The target is a prephenate dehydrogenase, with this sequence: MDVLVVGAGDMGQWFARALDAHAADPPDLAFLDTDSTVARTAGDTVGGRTVSPETTEHFDLVCVAVPMPVTVDAIETYAANADRAICDLAGIMADPVAAMAEHAPDCERVSFHPLFAPSNAPGNVPLVAEEPGPVTNQVRAALTAAGNDLFETTPAEHDAAMETVQARTHAAILAFGLAAESVPERFQTPISAGLLDLLETVTAGEPRVYADIQAAFDGAEDVATAAERLAEADDETFEELYRSARPGEPTDE

The starting binder is an 88-residue miniprotein: GFSETQRRNIRRILRNLRYYIADNEGGLFNEEQLEQLREYLEEVEFYADLMEGEDDDASEEEEEEFEEFKDRVRRFMLKHIMSAAGRR

In silico complex, binder last:
């Protein structure tokens, strides 16, 4: 199986390793990156060759593993290199799914979103299988054999879920970090200590990854609006907001 | 008028350009590249206004000009963003 990996960073290498280890039809891997050093490193690390960003070669599978903001651009550019299947690994689904349908209508098309950094693999992988088939079924089987928990969703369900579980979650934790002052450990509560642990986890990551999520969603604006409502509330309104914030409760409709 | 695909691309490009211009921490783009992004931003803002305004019936010429613009932005962004993961 001839496989082109577009974007040879950590996520592309993770995908390639999963196929190399577990695909029933062993992959012949080609790595593409506009930074030739990154592509060469991926080929040396995982095992494979590099191809020019201007390649006209054809592959059974094209996997788009570029940063979220350029996923649609990469799909448009490299769909023509896919003979049988195209997939992406982006953290948003509506736009990539639409782009694959437009530019690769005759291919198998599946969008995956690993809900983890490669260093924390394996984990949960929502997917949208708009046009599944034998090639993408091998991909799904290989990712499952690597220990991931794959589950099907829709682009709308996925992107709506990411608004809360990523964008709003990250924004709330970072906003706490910006507002907090240093306090001696002996004054910490179980709640404040837990929140500091989450803050440490979020801020240990790559800032650009978090910025790209905030750019794709309205999470920071949503958290800011909620915080302002709490700050401006009188006692009666605050109690209503407090009750409405309870997880699993009906919203204030 | 713009197609649904074109409208989606206008919104996506507008959002991406605004974020990259505002958040150039770590020097992802040099000054010449930032100037190019600002020019692209002005151009996509024109298409966004045309799309969202009361005169939202883009001409065939404007639709073709947008597609040419989109191709320029696509090539620029792929060139400078695809590999940035290792530098971020």
């Amino acid at each position: 199986m001839d496989v082109l990996v577009v974007g040879a960073g950590d996520m592309g290498q993770w995908f390639a390793r999963a196929l190399d280890a577990h695909a029933a039809d062993p992959p012949d891997l080609a790595f593409l990156d506009t930074d030739s050093t990154v592509a060469r490193t991926a080929g040396d690390t995982v095992g494979g060759r590099t191809v020019s960003p201007e390649t006209t070669e054809h592959f059974d599978l094209v996997c788009v593993a570029v940063p979220m903001p350029v996923t649609v651009d990469a799909i448009e550019t490299y769909a023509a290199n896919a003979d049988r299947a195209i997939c992406d690994l982006a953290g948003i689904m509506a736009d990539p799914v639409a782009a694959m349908a437009e530019h690769a209508p005759d291919c198998e098309r599946v969008s995956f979103h690993p809900l983890f950094a490669p260093s924390n693999a394996p984990g949960n992988v929502p997917l949208v299988a708009e046009e599944p088939g034998p090639v993408t079924n091998q991909v799904r089987a290989a990712l499952t054999a690597a220990g991931n928990d794959l589950f099907e969703t829709t682009p709308a369900e996925h992107d709506a879920a990411m608004e809360t579980v990523q964008a709003r979650t990250h924004a709330a934790i970072l906003a706490f970090g910006l507002a907090a002052e240093s306090v001696p450990e002996r004054f910490q509560t179980p709640i404040s200590a837990g929140l500091l642990d989450l803050l440490e986890t979020v801020t240990a990551g790559e800032p650009r990854v978090y910025a790209d999520i905030q750019a794709a969603f309205d999470g920071a604006e949503d958290v800011a609006t909620a915080a302002e409502r709490l700050a401006e509330a009188d006692d009666e309104t605050f109690e209503e907001l407090y009750r409405s914030a309870r997880p699993g409760e009906p919203t204030d409709e | 008028g713009f197609s649904e695909t074109q409208r989606r691309n206008i919104r996506r490009i507008l959002r991406n350009l605004r974020y990259y211009i505002a958040d150039n921490e770590g020097g992802l783009f040099n000054e010449e590249q930032l100037e190019q992004l600002r020019e692209y931003l002005e151009e996509v803002e024109f298409y966004a206004d045309l799309m969202e305004g009361e005169d939202d019936d883009a001409s065939e010429e404007e639709e073709e000009e947008f597609e040419e613009f989109k191709d320029r932005v696509r090539r620029f962004m792929l060139k400078h963003i695809m590999s940035a993961a290792g530098r971020r």

The site combines a nonpolar stretch, target P67, P69, V70 and V72, with the acidic D73, E76 and D95. The binder's first helix runs from target A98 past P69 to A215. Its third helix lies against target V70, D73 and T77, and binder M82, just beyond that helix, reaches target L32 and V66. All structures and changes in binding here are computed predictions, not laboratory measurements. Each variant is built from the best design so far, the incumbent, and compared with it.

The binder bearing T5F is predicted to engage the target more tightly than the starting design does. On the first helix, threonine only grazes target E102, whereas phenylalanine rests against A98, A99, E102 and H103. The ring probably helps by covering helical surface that threonine cannot reach. Nearby, binder R8 gains a salt bridge to target D95. T5F is carried forward.

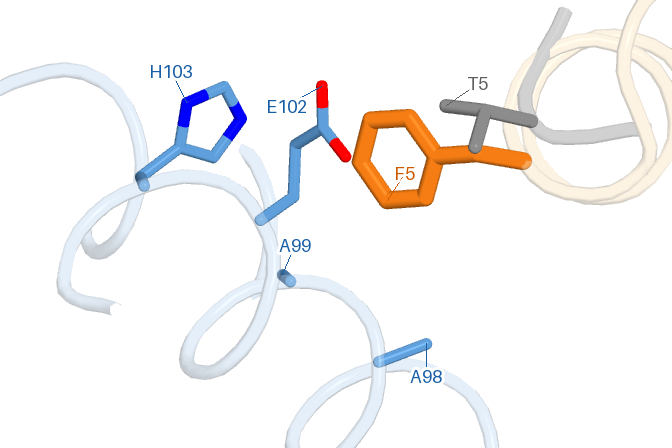
T5F is shown with the old side chain in gray, the new one in orange, and target A98, A99, E102 and H103 in blue. In every panel, a dashed line is a polar contact in that particular model; some don't hold up in repeat predictions, and the text doesn't count them.

The next change pairs Y19F with I81L, and the predicted hold on the target is tighter. Binder position 19, on the first helix, loses its hydroxyl but still touches target A211 and A215, nonpolar neighbors that suit a plain ring. Position 81, on the third helix, keeps target V70 and trades P67 for P69. Neither substitution can be credited alone, and both join the incumbent.

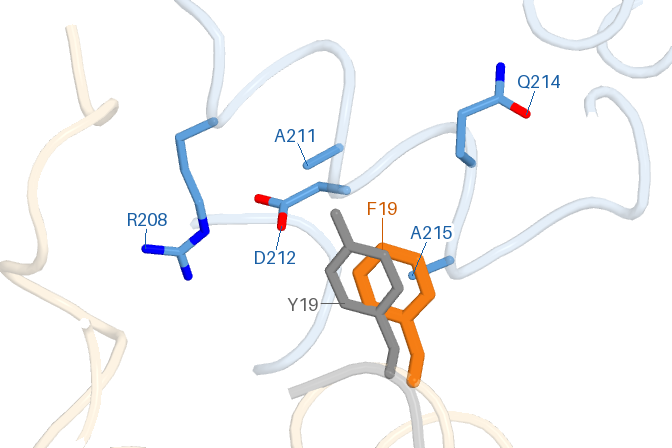
Y19F is shown with target R208, A211, D212, Q214 and A215.

Given A85G, binding is expected to be essentially unaltered. This loop position only brushes target R208, with or without its methyl group. Binder R87 gains a salt bridge to target D10, and binder R88 a hydrogen bond to target H113, but these tail contacts bring no evident benefit. The incumbent stays.

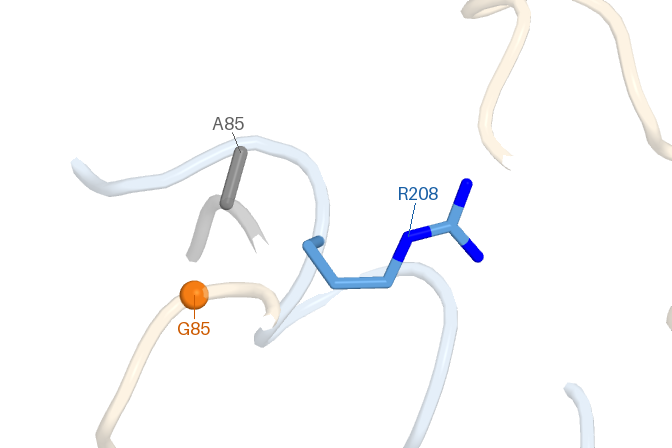
A85G is shown beside target R208.

When R88Y is modeled, the complex is about as stable as before. The terminal arginine has no settled partner, while tyrosine lies against target P67, V209 and D212 and hydrogen bonds to D212. Pinning down a mobile chain end may cost as much as the contacts return. The substitution is left behind.

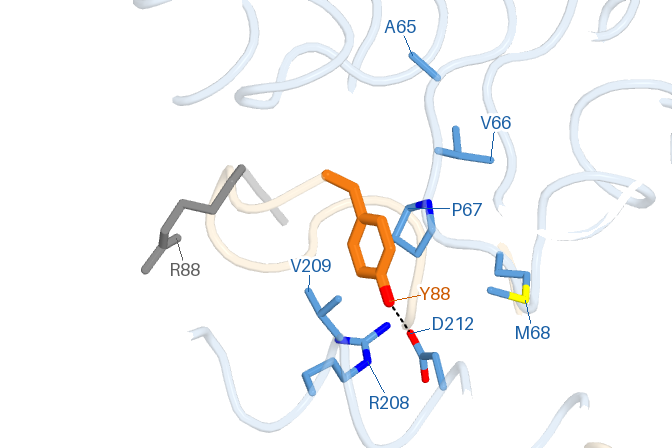
R88Y is shown among target residues including P67, V209 and D212.

The variant bearing R12Y, D71S and A84I is predicted to engage the target far less tightly than the incumbent does, and it cannot be placed reliably. In the incumbent, binder R12 touches target V72 and D95 and forms a salt bridge with D73. Binder D71 sits near the like-charged target E76, and binder A84 has no lasting contact. Losing the arginine is a plausible cause, but the effects cannot be separated. None of the substitutions is kept.

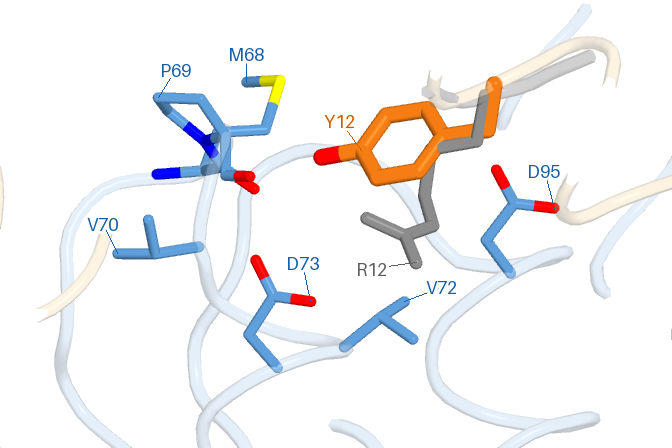
R12Y is shown near target V72, D73 and D95, with the variant laid onto the earlier design's pose.

With the single change N16I, the predicted hold is far looser, again without a trustworthy pose. From the first helix, binder N16 hydrogen bonds to the backbone of target P69. Isoleucine cannot make that bond, and its branched side chain may crowd the backbone. This suggests that the small amide helps to position the helix, and N16 is retained.

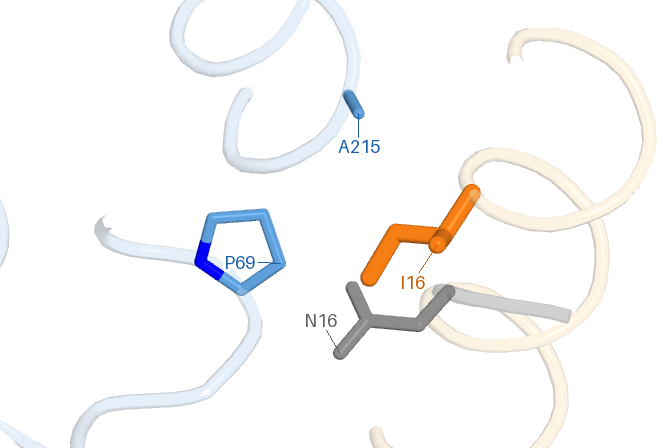
N16I is shown with target P69 and A215.

Given E54L, the expected binding is much the same. Neither side chain makes steady contact with the target from this binder loop, so removing the charge has no clear bearing on the interface. The incumbent stands.

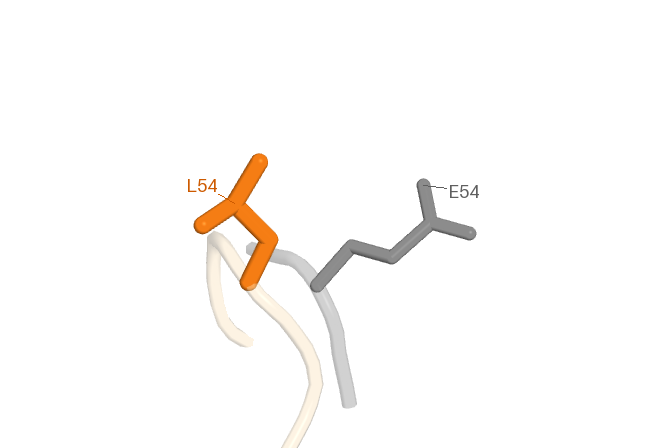
E54L is shown with no target residue close enough to be drawn.

When F19E is modeled, the complex is destabilized. Glutamate still touches target A215 but gives up A211, and binder R15 loses its hydrogen bonds to the backbone of target A215, A216 and F217. A carboxylate is probably a poor cover for the alanine surface that both tyrosine and phenylalanine span. F19 remains.

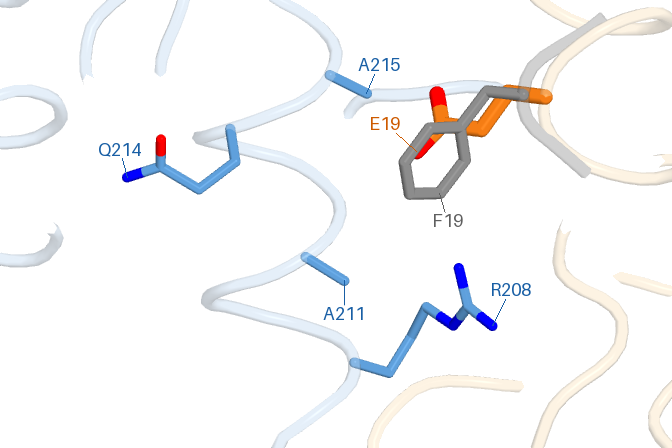
F19E is shown with target R208, A211, Q214 and A215.

The binder bearing F5Y, E25P and A58V is predicted to engage the target more tightly than the incumbent does. Tyrosine keeps the ring's contacts with target A98, A99, E102 and H103 and adds a hydrogen bond to target E76, which loses its salt bridge to binder R74. In the binder's loops, P25 meets target A211 where glutamate had no stable contact, while position 58 still has no partner. The hydroxyl and the proline are both plausible contributors, though neither is tested alone. All three substitutions are carried forward.

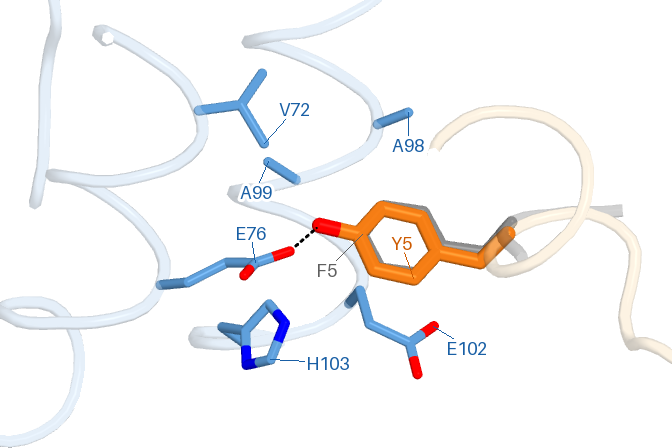
F5Y is shown with target V72, E76, A98, A99, E102 and H103.

The change combining N9K, R12L and P25L leaves the predicted hold neither tighter nor looser. Leucine at binder position 12 keeps target V72 but loses the salt bridge to D73. Binder position 9, formerly just within reach of the target, now forms salt bridges with its D73 and E76, while binder K70 loses its own to E76. Binder L25 touches target A211 as proline does. The new lysine may make up for the missing arginine, which would mean this acidic patch accepts positive charge from either position. The incumbent is unchanged.

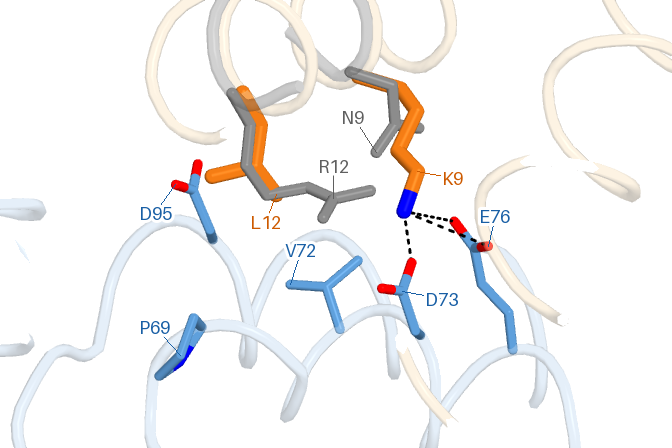
R12L and N9K are shown with target P69, V72, D73, E76 and D95.

Given M82Q and S83N, binding is expected to be greatly diminished. In the loop after the third helix, methionine nestles against target L32, D33, T34 and V66, whereas the more polar glutamine keeps only T34 and V66. Binder S83 hydrogen bonds to target D33 and has a backbone hydrogen bond with R208, but asparagine merely skims T34 and D35. Lost packing, lost hydrogen bonds or both could be responsible. The pair is discarded.

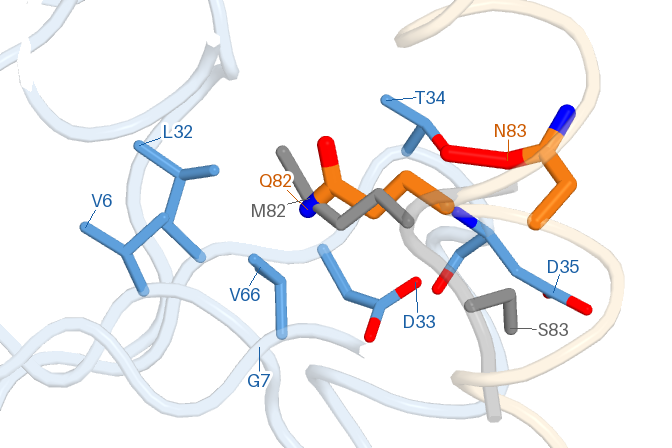
M82Q and S83N are shown among target residues including L32, D33, T34, D35 and V66.

When Y5A, R74Q and M82F are modeled together, the complex is strongly destabilized. Alanine gives up the tyrosine's hydrogen bond and packing, leaving only a slight touch on target E102, and binder R8 loses target D95. Binder Q74 trades a hydrogen bond to target T77 for bonds to E76 and the backbone of D73. Binder F82 keeps the methionine's partners and adds target V6 and G7. The missing ring at position 5 is a reasonable suspect, but extra contacts do not prove that the other substitutions are harmless. None is adopted.

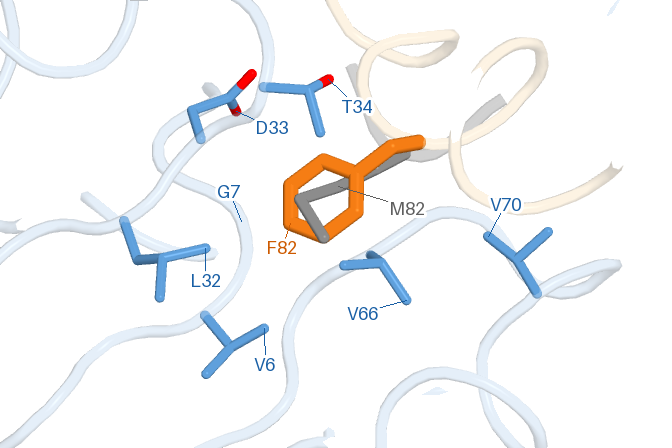
M82F is shown with target V6, G7, L32, D33, T34, V66 and V70.

The binder bearing Y5D is predicted to engage the target less tightly than the incumbent does. Aspartate loses the hydrogen bond to target E76 and touches only E102, setting one negative charge beside another. Along the same helix, binder R8 loses its salt bridge to target D95, and binder R15 its bonds to the backbone of target A215 and F217. Both repulsion and lost coverage probably contribute, so Y5 stays.

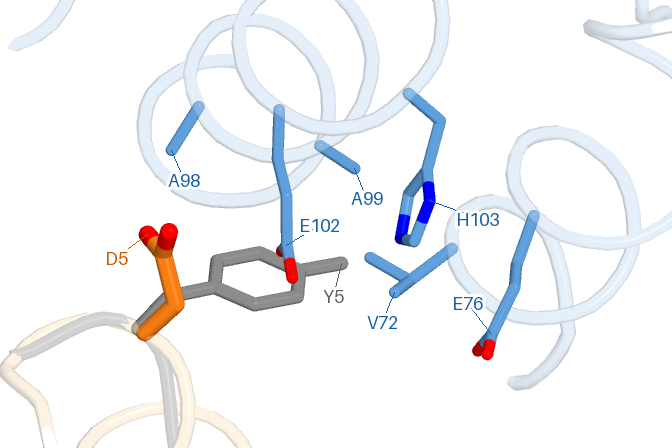
Y5D is shown with target V72, E76, A98, A99, E102 and H103.

With R75P and L81I, the predicted hold is about the same. Binder position 75 has no steady partner either way, and the contacts do not explain why a proline is tolerated in this helix. Isoleucine at 81 keeps target V70, adds P67 and loses a backbone hydrogen bond with R208. This return to the starting residue hints that either aliphatic side chain can serve. The incumbent is kept.

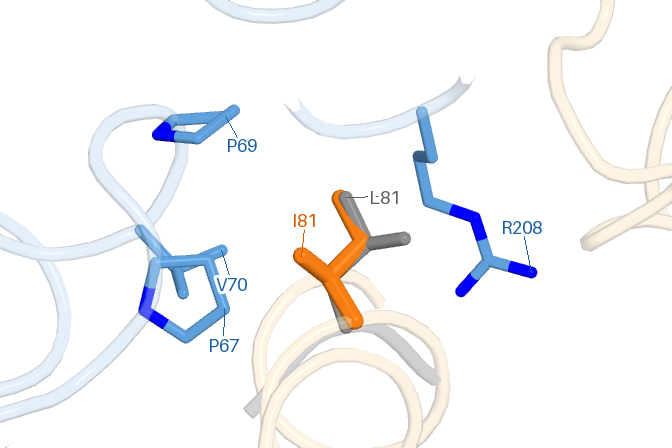
L81I is shown with target P67, P69, V70 and R208.

Given R8H, R12N and M82R, the expected binding is sharply diminished, and no dependable pose emerges. The substitutions remove the arginines that pair with target D95 and D73, and put a charge where methionine meets target L32 and V66. Any of these could do harm, and their shares are unknown. The variant is set aside.

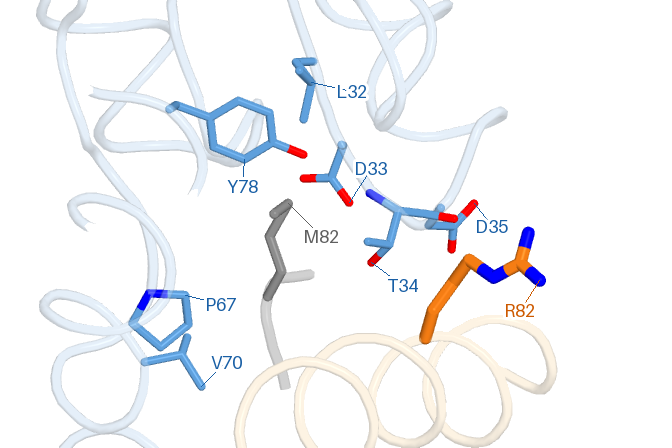
M82R is shown near target L32, D33, T34 and V70, with the variant laid onto the earlier design's pose.

The best design overall carries T5Y, Y19F, E25P, A58V and I81L. It is predicted to bind far better than the start, with a confidently modeled interface.

Its sequence is: GFSEYQRRNIRRILRNLRFYIADNPGGLFNEEQLEQLREYLEEVEFYADLMEGEDDDVSEEEEEEFEEFKDRVRRFMLKHLMSAAGRR

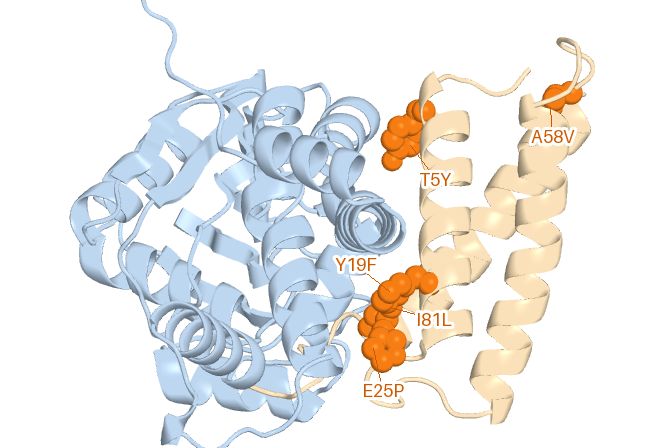
The final complex is shown with the target in pale blue, the binder in pale orange, and the side chains that differ from the start as orange spheres.

Against this target, the predictions favor aromatic rings at binder positions 5 and 19. The first covers target A98, A99, E102 and H103, with tyrosine also reaching E76, and the second covers target A211 and A215. Between them, the predictions favor asparagine at 16, bonded to the backbone of target P69. Basic side chains meet the target's acids in the final model: binder R8 pairs with D95, R12 with D73, R15 with D218 and K70 with E76, though some of that charge appears movable. Aliphatic residues at binder 78 and 81 cover target V70, and binder M82 and S83 are favored together beside target L32, D33 and T34.

The predictions argue against acids at binder 5 or 19, isoleucine at 16, and replacing M82 and S83 jointly with amides. They also suggest caution about removing the first helix's arginines without supplying charge nearby. The substitutions tried at binder 54, 85 and 88 offer no predicted gain, even where they add contacts.